Swapping side chains on a nanobody against a bacterial response regulator domain

The target was a bacterial response regulatory domain-containing protein, possibly just one domain of it: MGTALVVEDSSTDMQIITSCLQQGGINVLVAHSGEEALAKISTQKPDVIILDIVLPGRSGFEVCRELKTAAETSNIPVVICSTKGGEMDKFWGMKQGADAYLAKPVDQNELVRTVKQLIRP

The starting nanobody, numbered sequentially rather than by an antibody scheme, was: QLQLVESGGGLVQAGGSLRLSCTASGSVEIQGWFRQGPGKEREFVAVIDIDGGETYYVDSVKGRFTISRDNAKNTLYLQMNSLKSEDTAVYYCAAIQADSNDIEIYWGKGTRVTVSS

Modelled complex:
């Protein structure tokens, strides 16, 4: 049983993603901005981070880069889940260190499978 | 605001070559080429990382097209060899701007390439 931090500012998308993960047996923490996510990670490290690109304040690309360059968070897998699903967006996301990139609308089976694969040692 | 200006398009016979250029007005992190053929959606062609020179190409152009940059001139290139009629399109330069919290891709106006058989 792993714990995922979902970073998403849309209440509709948050409900969809958290429901998919919970139905897959994954515990869920939530954040509505990059800043909130970083604060929560500092107090409770998740096993995986599900990160939207379009966020208030810092973009998810920026947050991903920060997570992957800091020693204390660099080993936490990051899954980008975004409406920005073009090849250039994906290339940029993977360059920032993302471990996976999933386009919205989210397929439940794909999301849960991806997360479970990244949590496994 | 970042501006992208393409040049180098034209008419070429099948099997021929062209080199496209794109000059950016400011610093960029990633640049790429897209194209839109007659009656088709815009499609990805190639992308290059400014810092490390990492590249990625759509399968249909691998081995024929080479994306590159001259960083001193802030200019992106696309060398197109062994051109085919299906390469006929308007080619667009695209970029992600450096030091921007903006997640938008900036686009040039495009340059036309016509490959005659």
């Amino acid at each position: 049983m792993g714990t995922a931090l979902v970073v998403e500012d849309s209440s509709t998308d948050m409900q969809i993603i958290t429901s998919c993960l919970q139905q897959g047996g994954i515990n869920v923490l939530v954040a509505h901005s990059g800043e909130e996510a970083l604060a929560k990670i500092s107090t409770q490290k998740p096993d995986v981070i599900i990160l939207d690109i379009v966020l208030p304040g810092r973009s998810g690309f920026e947050v991903c880069r920060e997570l992957k360059t800091a020693a204390e968070t660099s080993n936490i897998p990051v899954v980008i889940c975004s409406t920005k699903g073009g090849e250039m967006d994906k290339f940029w996301g993977m360059k920032q260190g993302a471990d996976a990139y999933l386009a919205k609308p989210v397929d439940q089976n794909e999301l849960v499978r991806t997360v479970k694969q990244l949590i496994r040692p | 605001q970042l501006q992208l200006v393409e040049s180098g398009g034209g008419l070429v016979q099948a099997g021929g070559s062209l080199r496209l250029s794109c000059t950016a007005s400011g610093s960029v992190e990633i640049q790429g080429w897209f194209r839109q053929g007659p009656g088709k959606e815009r499609e990805f062609v190639a992308v290059i990382d400014i810092d490390g020179g990492e590249t990625y190409y759509v399968d249909s152009v691998k081995g024929r097209f080479t994306i590159s940059r001259d960083n001193a001139k802030n200019t992106l290139y696309l060398q197109m060899n062994s051109l085919k009629s299906e390469d006929t399109a308007v080619y667009y330069c695209a970029a992600i701007q450096a030091d921007s919290n903006d997640i938008e891709i900036y686009w040039g106006k495009g340059t036309r390439v016509t490959v005659s058989s």

Every structure and binding effect described here was computed, not measured.

The first candidate was Glu29Asn, and its predicted hold on the target was far stronger. Both side chains rested against the target's Trp92, but elsewhere the binder's Ser100 and Asn101 gained hydrogen bonds to the target's Ser59. A shorter, neutral residue may have let the binder settle more favorably. The swap was kept.

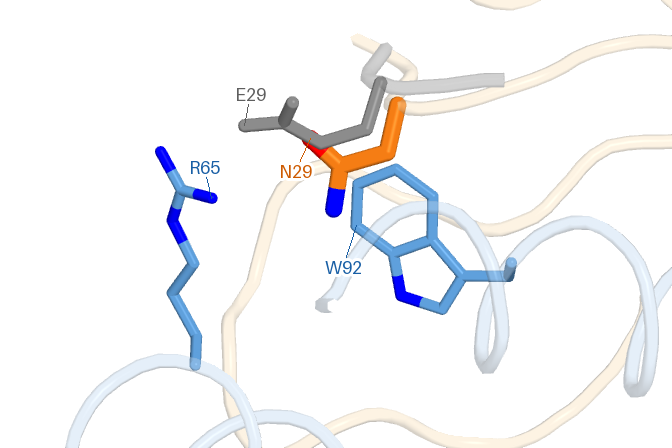
Glu29Asn with the target's Arg65 and Trp92, showing the old side chain in gray, the new one in orange and target residues in blue. Here and below, any dashes link polar atoms that lie close in one sampled model; a bond that most other predictions lack is treated as absent in the text.

The Asn101Tyr candidate roughly matched the best design so far in modelled strength. The ring lay against the target's Gly57 and Arg58, giving up asparagine's hydrogen bond to Ser59, while the binder's Ser100 gained contacts with target residues Ser59 and Glu62. Gains and losses may have cancelled, and Asn101 stayed.

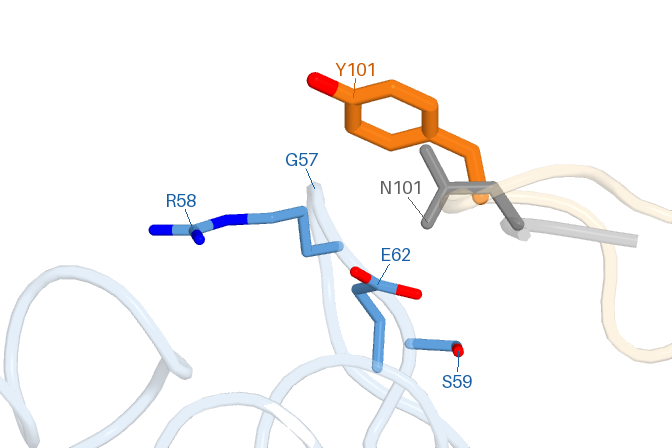
Asn101Tyr with the target's Gly57, Arg58, Ser59 and Glu62.

With Glu54Lys + Ala94Trp, predicted binding weakened sharply. Glu54 had touched the target's Phe91 and formed a salt bridge with its Lys95, while Ala94 had sat against its Met88. The candidate could not be placed reliably, so charge repulsion and crowding by tryptophan were only plausible explanations.

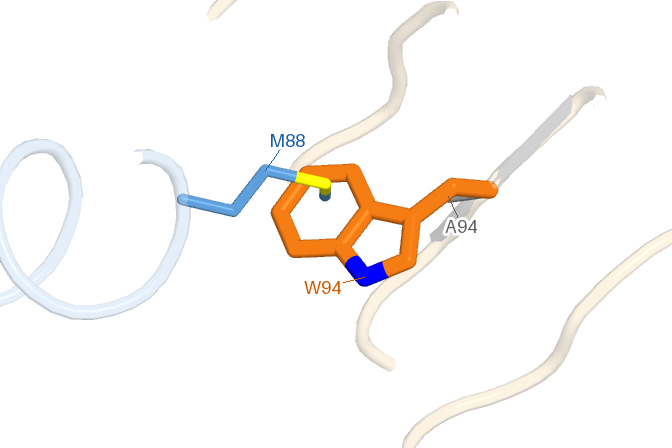
Ala94Trp, laid onto the earlier design's pose, with the target's Met88.

Making Glu54Asp + Ser100Gly raised computed binding. The shorter acid kept the salt bridge to the target's Lys95 but no longer leaned on its Phe91, and binder positions 100 and 101 lost their hydrogen bonds to the target's Ser59. These losses did not explain the gain. Both swaps were carried forward.

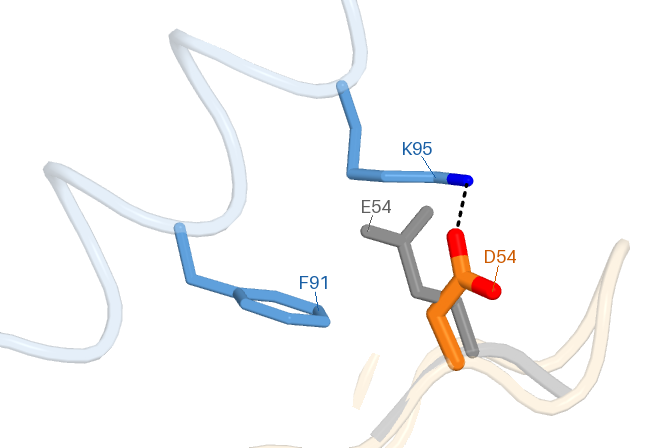
Glu54Asp with the target's Phe91 and Lys95.

Asp49Met + Asp51Gln + Asn101Arg made the binder a far looser predicted partner. No trustworthy arrangement of the complex emerged. Of the replaced residues, only Asp49 had made steady contacts, touching the target's Phe91 and pairing with its Lys95. Losing that salt bridge may have hurt, though all three swaps also made the binder's net charge more positive.

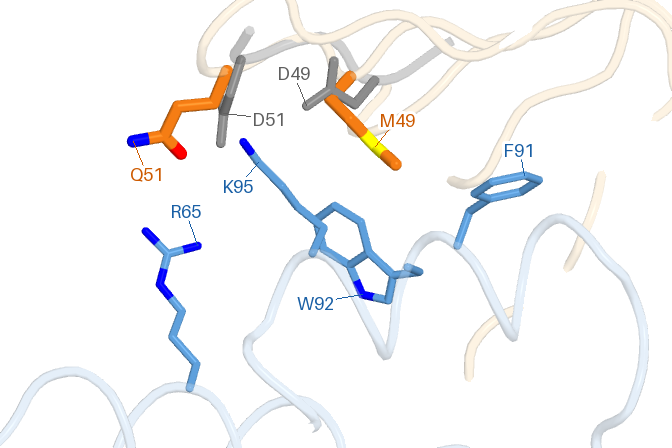
Asp49Met and Asp51Gln with the target's Arg65, Phe91, Trp92 and Lys95.

In the Ile96Leu + Ala98Asp + Ile103Val candidate, the modelled grip was stronger. Leu96 reached the target's Met88 as well as Trp92, and Asp98 added packing and a hydrogen bond to that tryptophan, where alanine had made no steady contact. Val103 traded packing against target residues Ile53, Val54, Ser59 and Lys84 for Phe61, keeping the backbone hydrogen bond to Lys84. The binder's Gly100 also gained a backbone hydrogen bond with the target's Ser59. The fit appeared closer, though no single swap could be credited, and all three were kept.

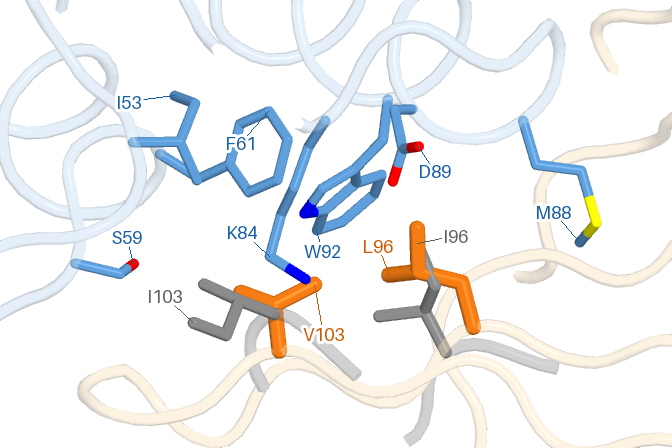
Ile103Val and Ile96Leu with target residues including Phe61, Lys84, Met88 and Trp92.

The Tyr56Phe + Ala95Gln candidate lost predicted strength against the best design so far. Position 56 still met the target's Phe91, and position 95 still only grazed its Met88. The contacts did not reveal whether the missing hydroxyl or the larger glutamine was responsible.

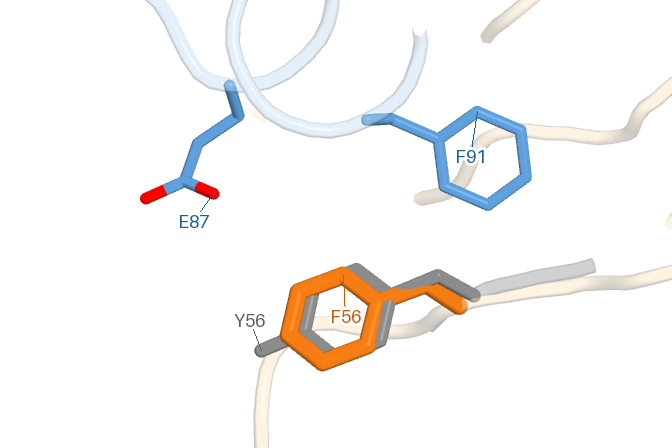
Tyr56Phe with the target's Glu87 and Phe91.

With Ile30Leu + Asn101Ile, computed binding held about steady. Leucine covered the same hydrophobic target patch as isoleucine, made of Met88, Phe91 and Trp92. Position 101 went from resting on the target's Gly57 to brushing it and Ser59, apparently at little cost. Neither swap was adopted.

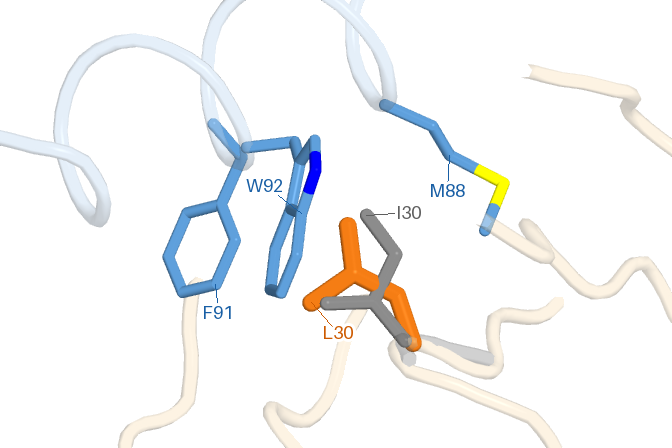
Ile30Leu with the target's Met88, Phe91 and Trp92.

Making Gln31Leu + Gly52Asp left predicted binding about where it was. Position 31 skimmed the target's Met88 either way. Asp52 formed a salt bridge to the target's Lys95 where glycine had no lasting contact, but that lysine already had the binder's Asp49 and Asp54, so another acid may have been redundant. The pair was set aside.

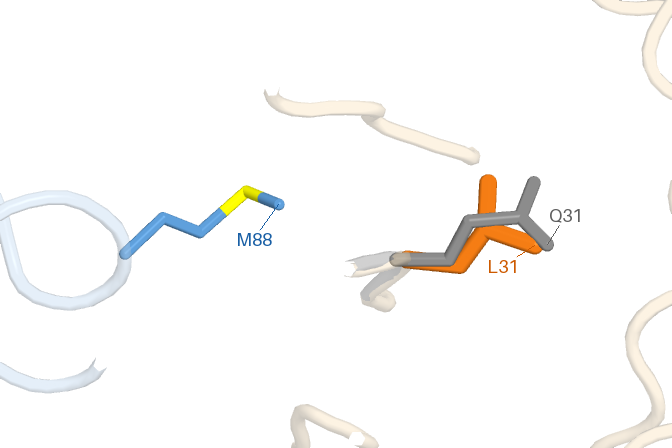
Gln31Leu with the target's Met88.

Asn29Phe + Ala95Trp gave the target a much looser partner in the predictions. Phe29 lay against the target's Trp92 as asparagine had, and Trp95, like alanine, hardly reached its Met88. The contacts left the drop unexplained, although two large rings may have been hard for the binder to accommodate.

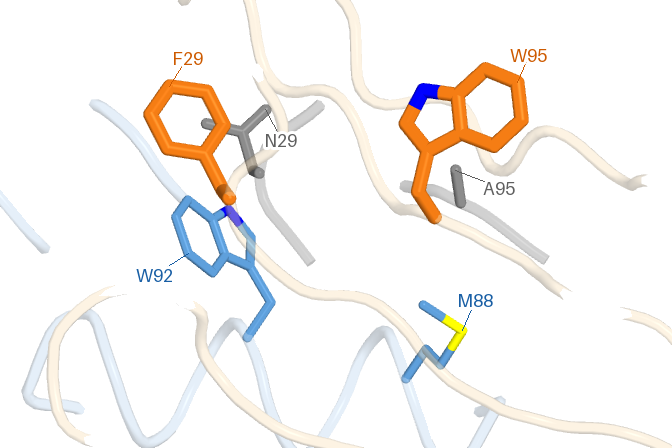
Asn29Phe and Ala95Trp with the target's Met88 and Trp92.

In the Asp54Asn + Ala94Val candidate, the computed hold was weaker. Neutral Asn54 lost the salt bridge to the target's Lys95. Val94 still touched the target's Met88, but the binder's Ile105 no longer did, and its Val103 lost the hydrogen bond to the target's Lys84. Either the missing charge or the extra bulk could have been to blame.

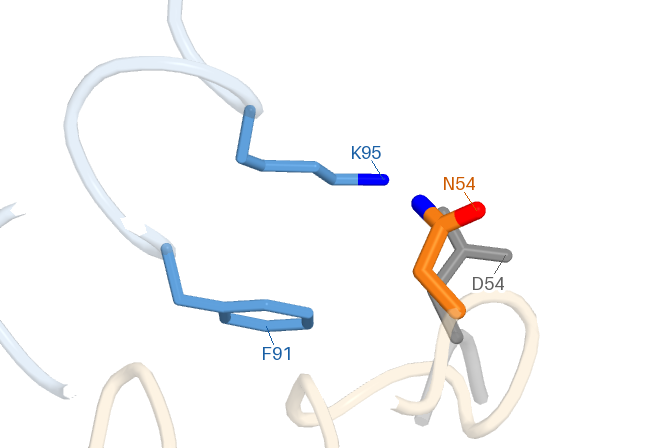
Asp54Asn with the target's Phe91 and Lys95.

The modelled interaction of Asp54Trp + Ala95Val + Leu96Ile fell far short of the best design so far. Previously, Asp54 had paired with the target's Lys95, Ala95 had grazed its Met88, and Leu96 had covered its Met88 and Trp92. The new complex was too uncertain to read contacts from, but the result fitted a need for an acid at binder position 54.

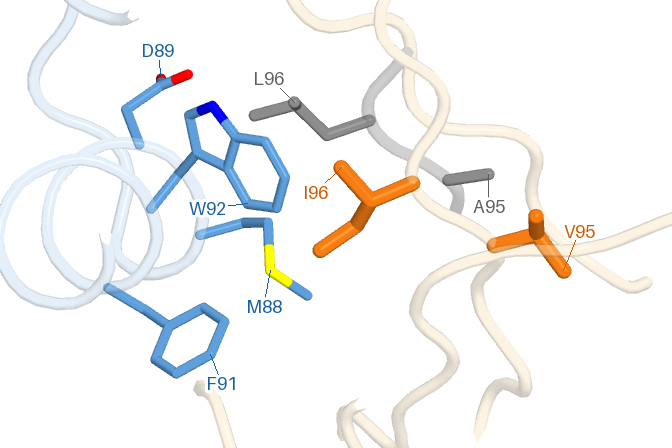
Leu96Ile and Ala95Val with the target's Met88, Asp89, Phe91 and Trp92.

With Ile105Asp, predicted binding weakened. Isoleucine had nestled against the target's Met88, whereas aspartate formed a salt bridge with its Lys84 and came close to its like-charged Asp89. The binder also lost Leu96's contact with that methionine and Val103's hydrogen bond to that lysine. The new charge pair apparently could not repay the repulsion and disruption.

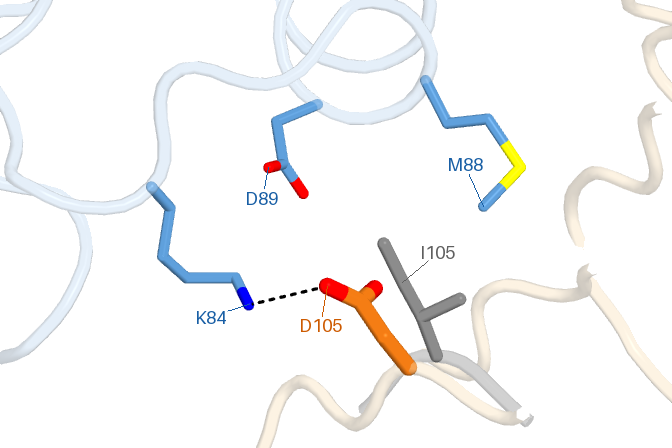
Ile105Asp with the target's Lys84, Met88 and Asp89.

After Tyr56Met + Asn101Leu, computed binding more or less stayed put. Methionine took over tyrosine's contact with the target's Phe91, suggesting that a ring was not essential there. Leu101 only brushed target residues Gly57, Arg58 and Ser59, where asparagine had rested on the glycine. Neither swap was retained.

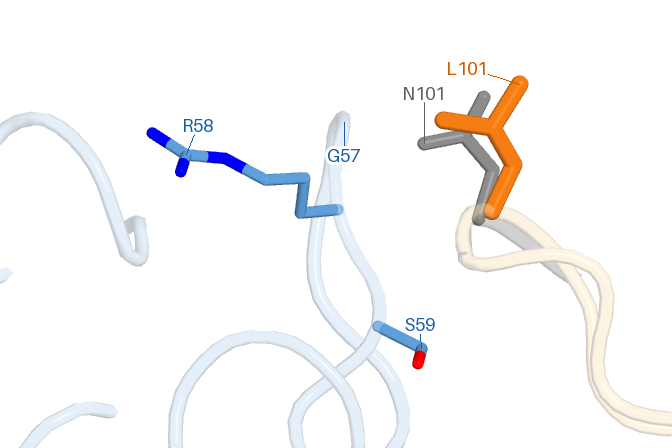
Asn101Leu with the target's Gly57, Arg58 and Ser59.

Asn101Ile + Asp102Glu + Ile105Asp produced a looser predicted partner. Position 101 eased off the target's Gly57, and position 102 made no steady contact either way. Asp105 again left the target's Met88 for its Lys84, near its Asp89, and the binder's Val103 again lost its hydrogen bond. Since Ile105Asp had hurt alone, it was the likeliest cause.

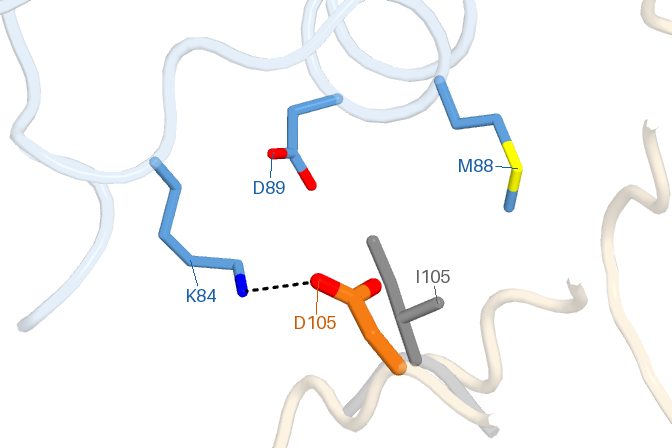
Ile105Asp with target residues Lys84, Met88 and Asp89.

In the Ile48Met + Asp49Phe candidate, the modelled hold was weaker. Position 48 lost its faint touch on the target's Phe91. Phe49 added the target's Trp92 to its contacts with Phe91 and Lys95 but could not form a salt bridge. The binder's Phe34 and Phe44 also gained packing, against the target's Glu87 and Phe91 respectively. The lost charge may have outweighed all this extra contact.

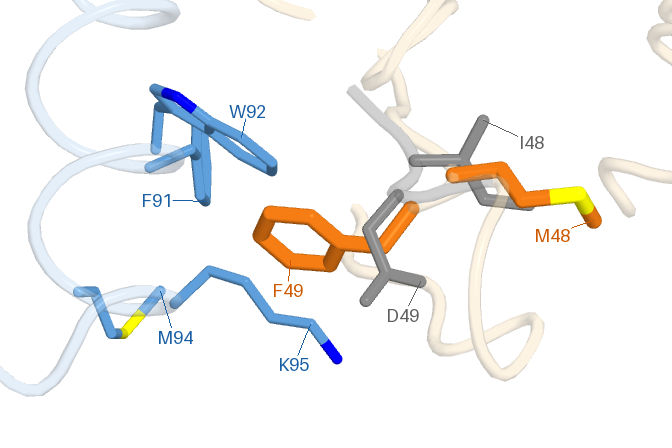
Asp49Phe and Ile48Met with the target's Phe91, Trp92, Met94 and Lys95.

The Tyr56Glu + Gly100Arg candidate kept roughly the predicted strength of the best design so far. Glu56 still lay against the target's Phe91. Arg100 preserved the backbone hydrogen bond with the target's Ser59 and added a salt bridge to its Glu62, perhaps offset by repulsion from its nearby Arg65. The pair was not taken forward.

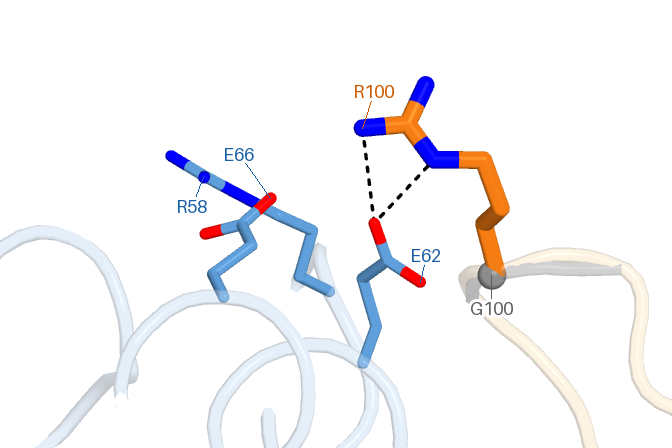
Gly100Arg with the target's Arg58, Glu62 and Glu66.

With Ile30Leu alone, computed binding was essentially unchanged. Leucine again met the target's Met88, Phe91 and Trp92, although the binder's Ile105 slipped off that methionine. Either isomer seemed to suit the patch, and Ile30 stayed.

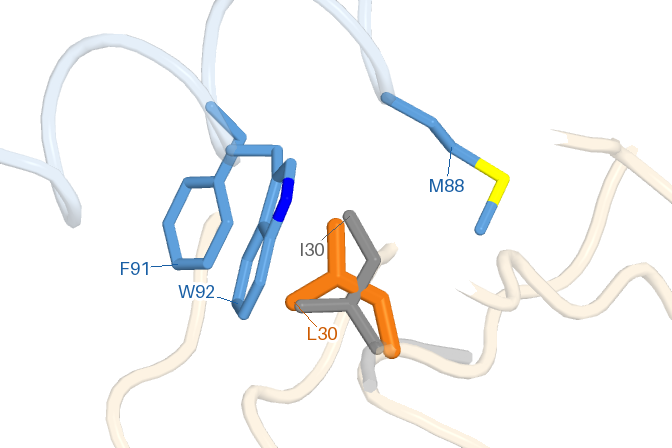
Ile30Leu with target residues Met88, Phe91 and Trp92.

The best design overall carried Glu29Asn + Glu54Asp + Ile96Leu + Ala98Asp + Ser100Gly + Ile103Val. It had a confidently modelled interface and was predicted to bind far better than the starting nanobody.

Its sequence was: QLQLVESGGGLVQAGGSLRLSCTASGSVNIQGWFRQGPGKEREFVAVIDIDGGDTYYVDSVKGRFTISRDNAKNTLYLQMNSLKSEDTAVYYCAALQDDGNDVEIYWGKGTRVTVSS

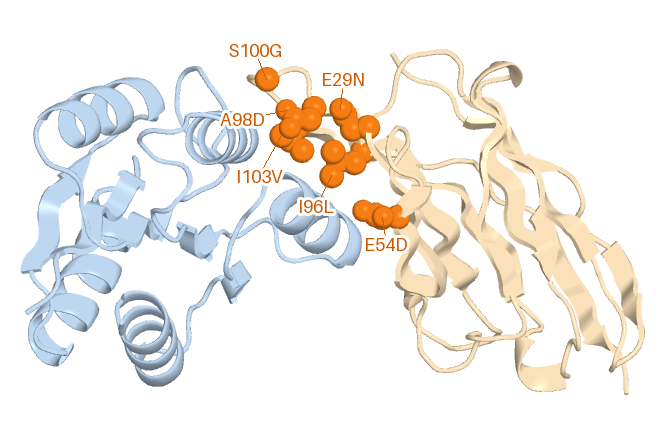
The whole final complex, with the target in pale blue, the binder in pale orange and side chains that differ from the start as orange spheres.

The predictions favored a binder that covered the target's Met88, Phe91 and Trp92 with largely hydrophobic side chains, supplied here by Ile30, Phe34, Val47, Tyr56, Ala94, Leu96 and Ile105. Beside that tryptophan, asparagine at binder position 29 gave the one gain traceable to a single swap, and Asp98 offered a hydrogen bond. Acids at binder positions 49 and 54 were favored as partners for the target's Lys95, while the backbones of Gly100 and Val103 held the target's Ser59 and Lys84.

Binder position 30 accepted leucine, and positions 56, 100 and 101 tolerated varied side chains. The predictions argued against an acid at 105 and, from combined swaps only, against removing the acids at 49 and 54 or enlarging the alanines at 94 and 95. Extra salt bridges brought no predicted gain, so the favored binder kept the hydrophobic patch covered and its existing charge pairs intact.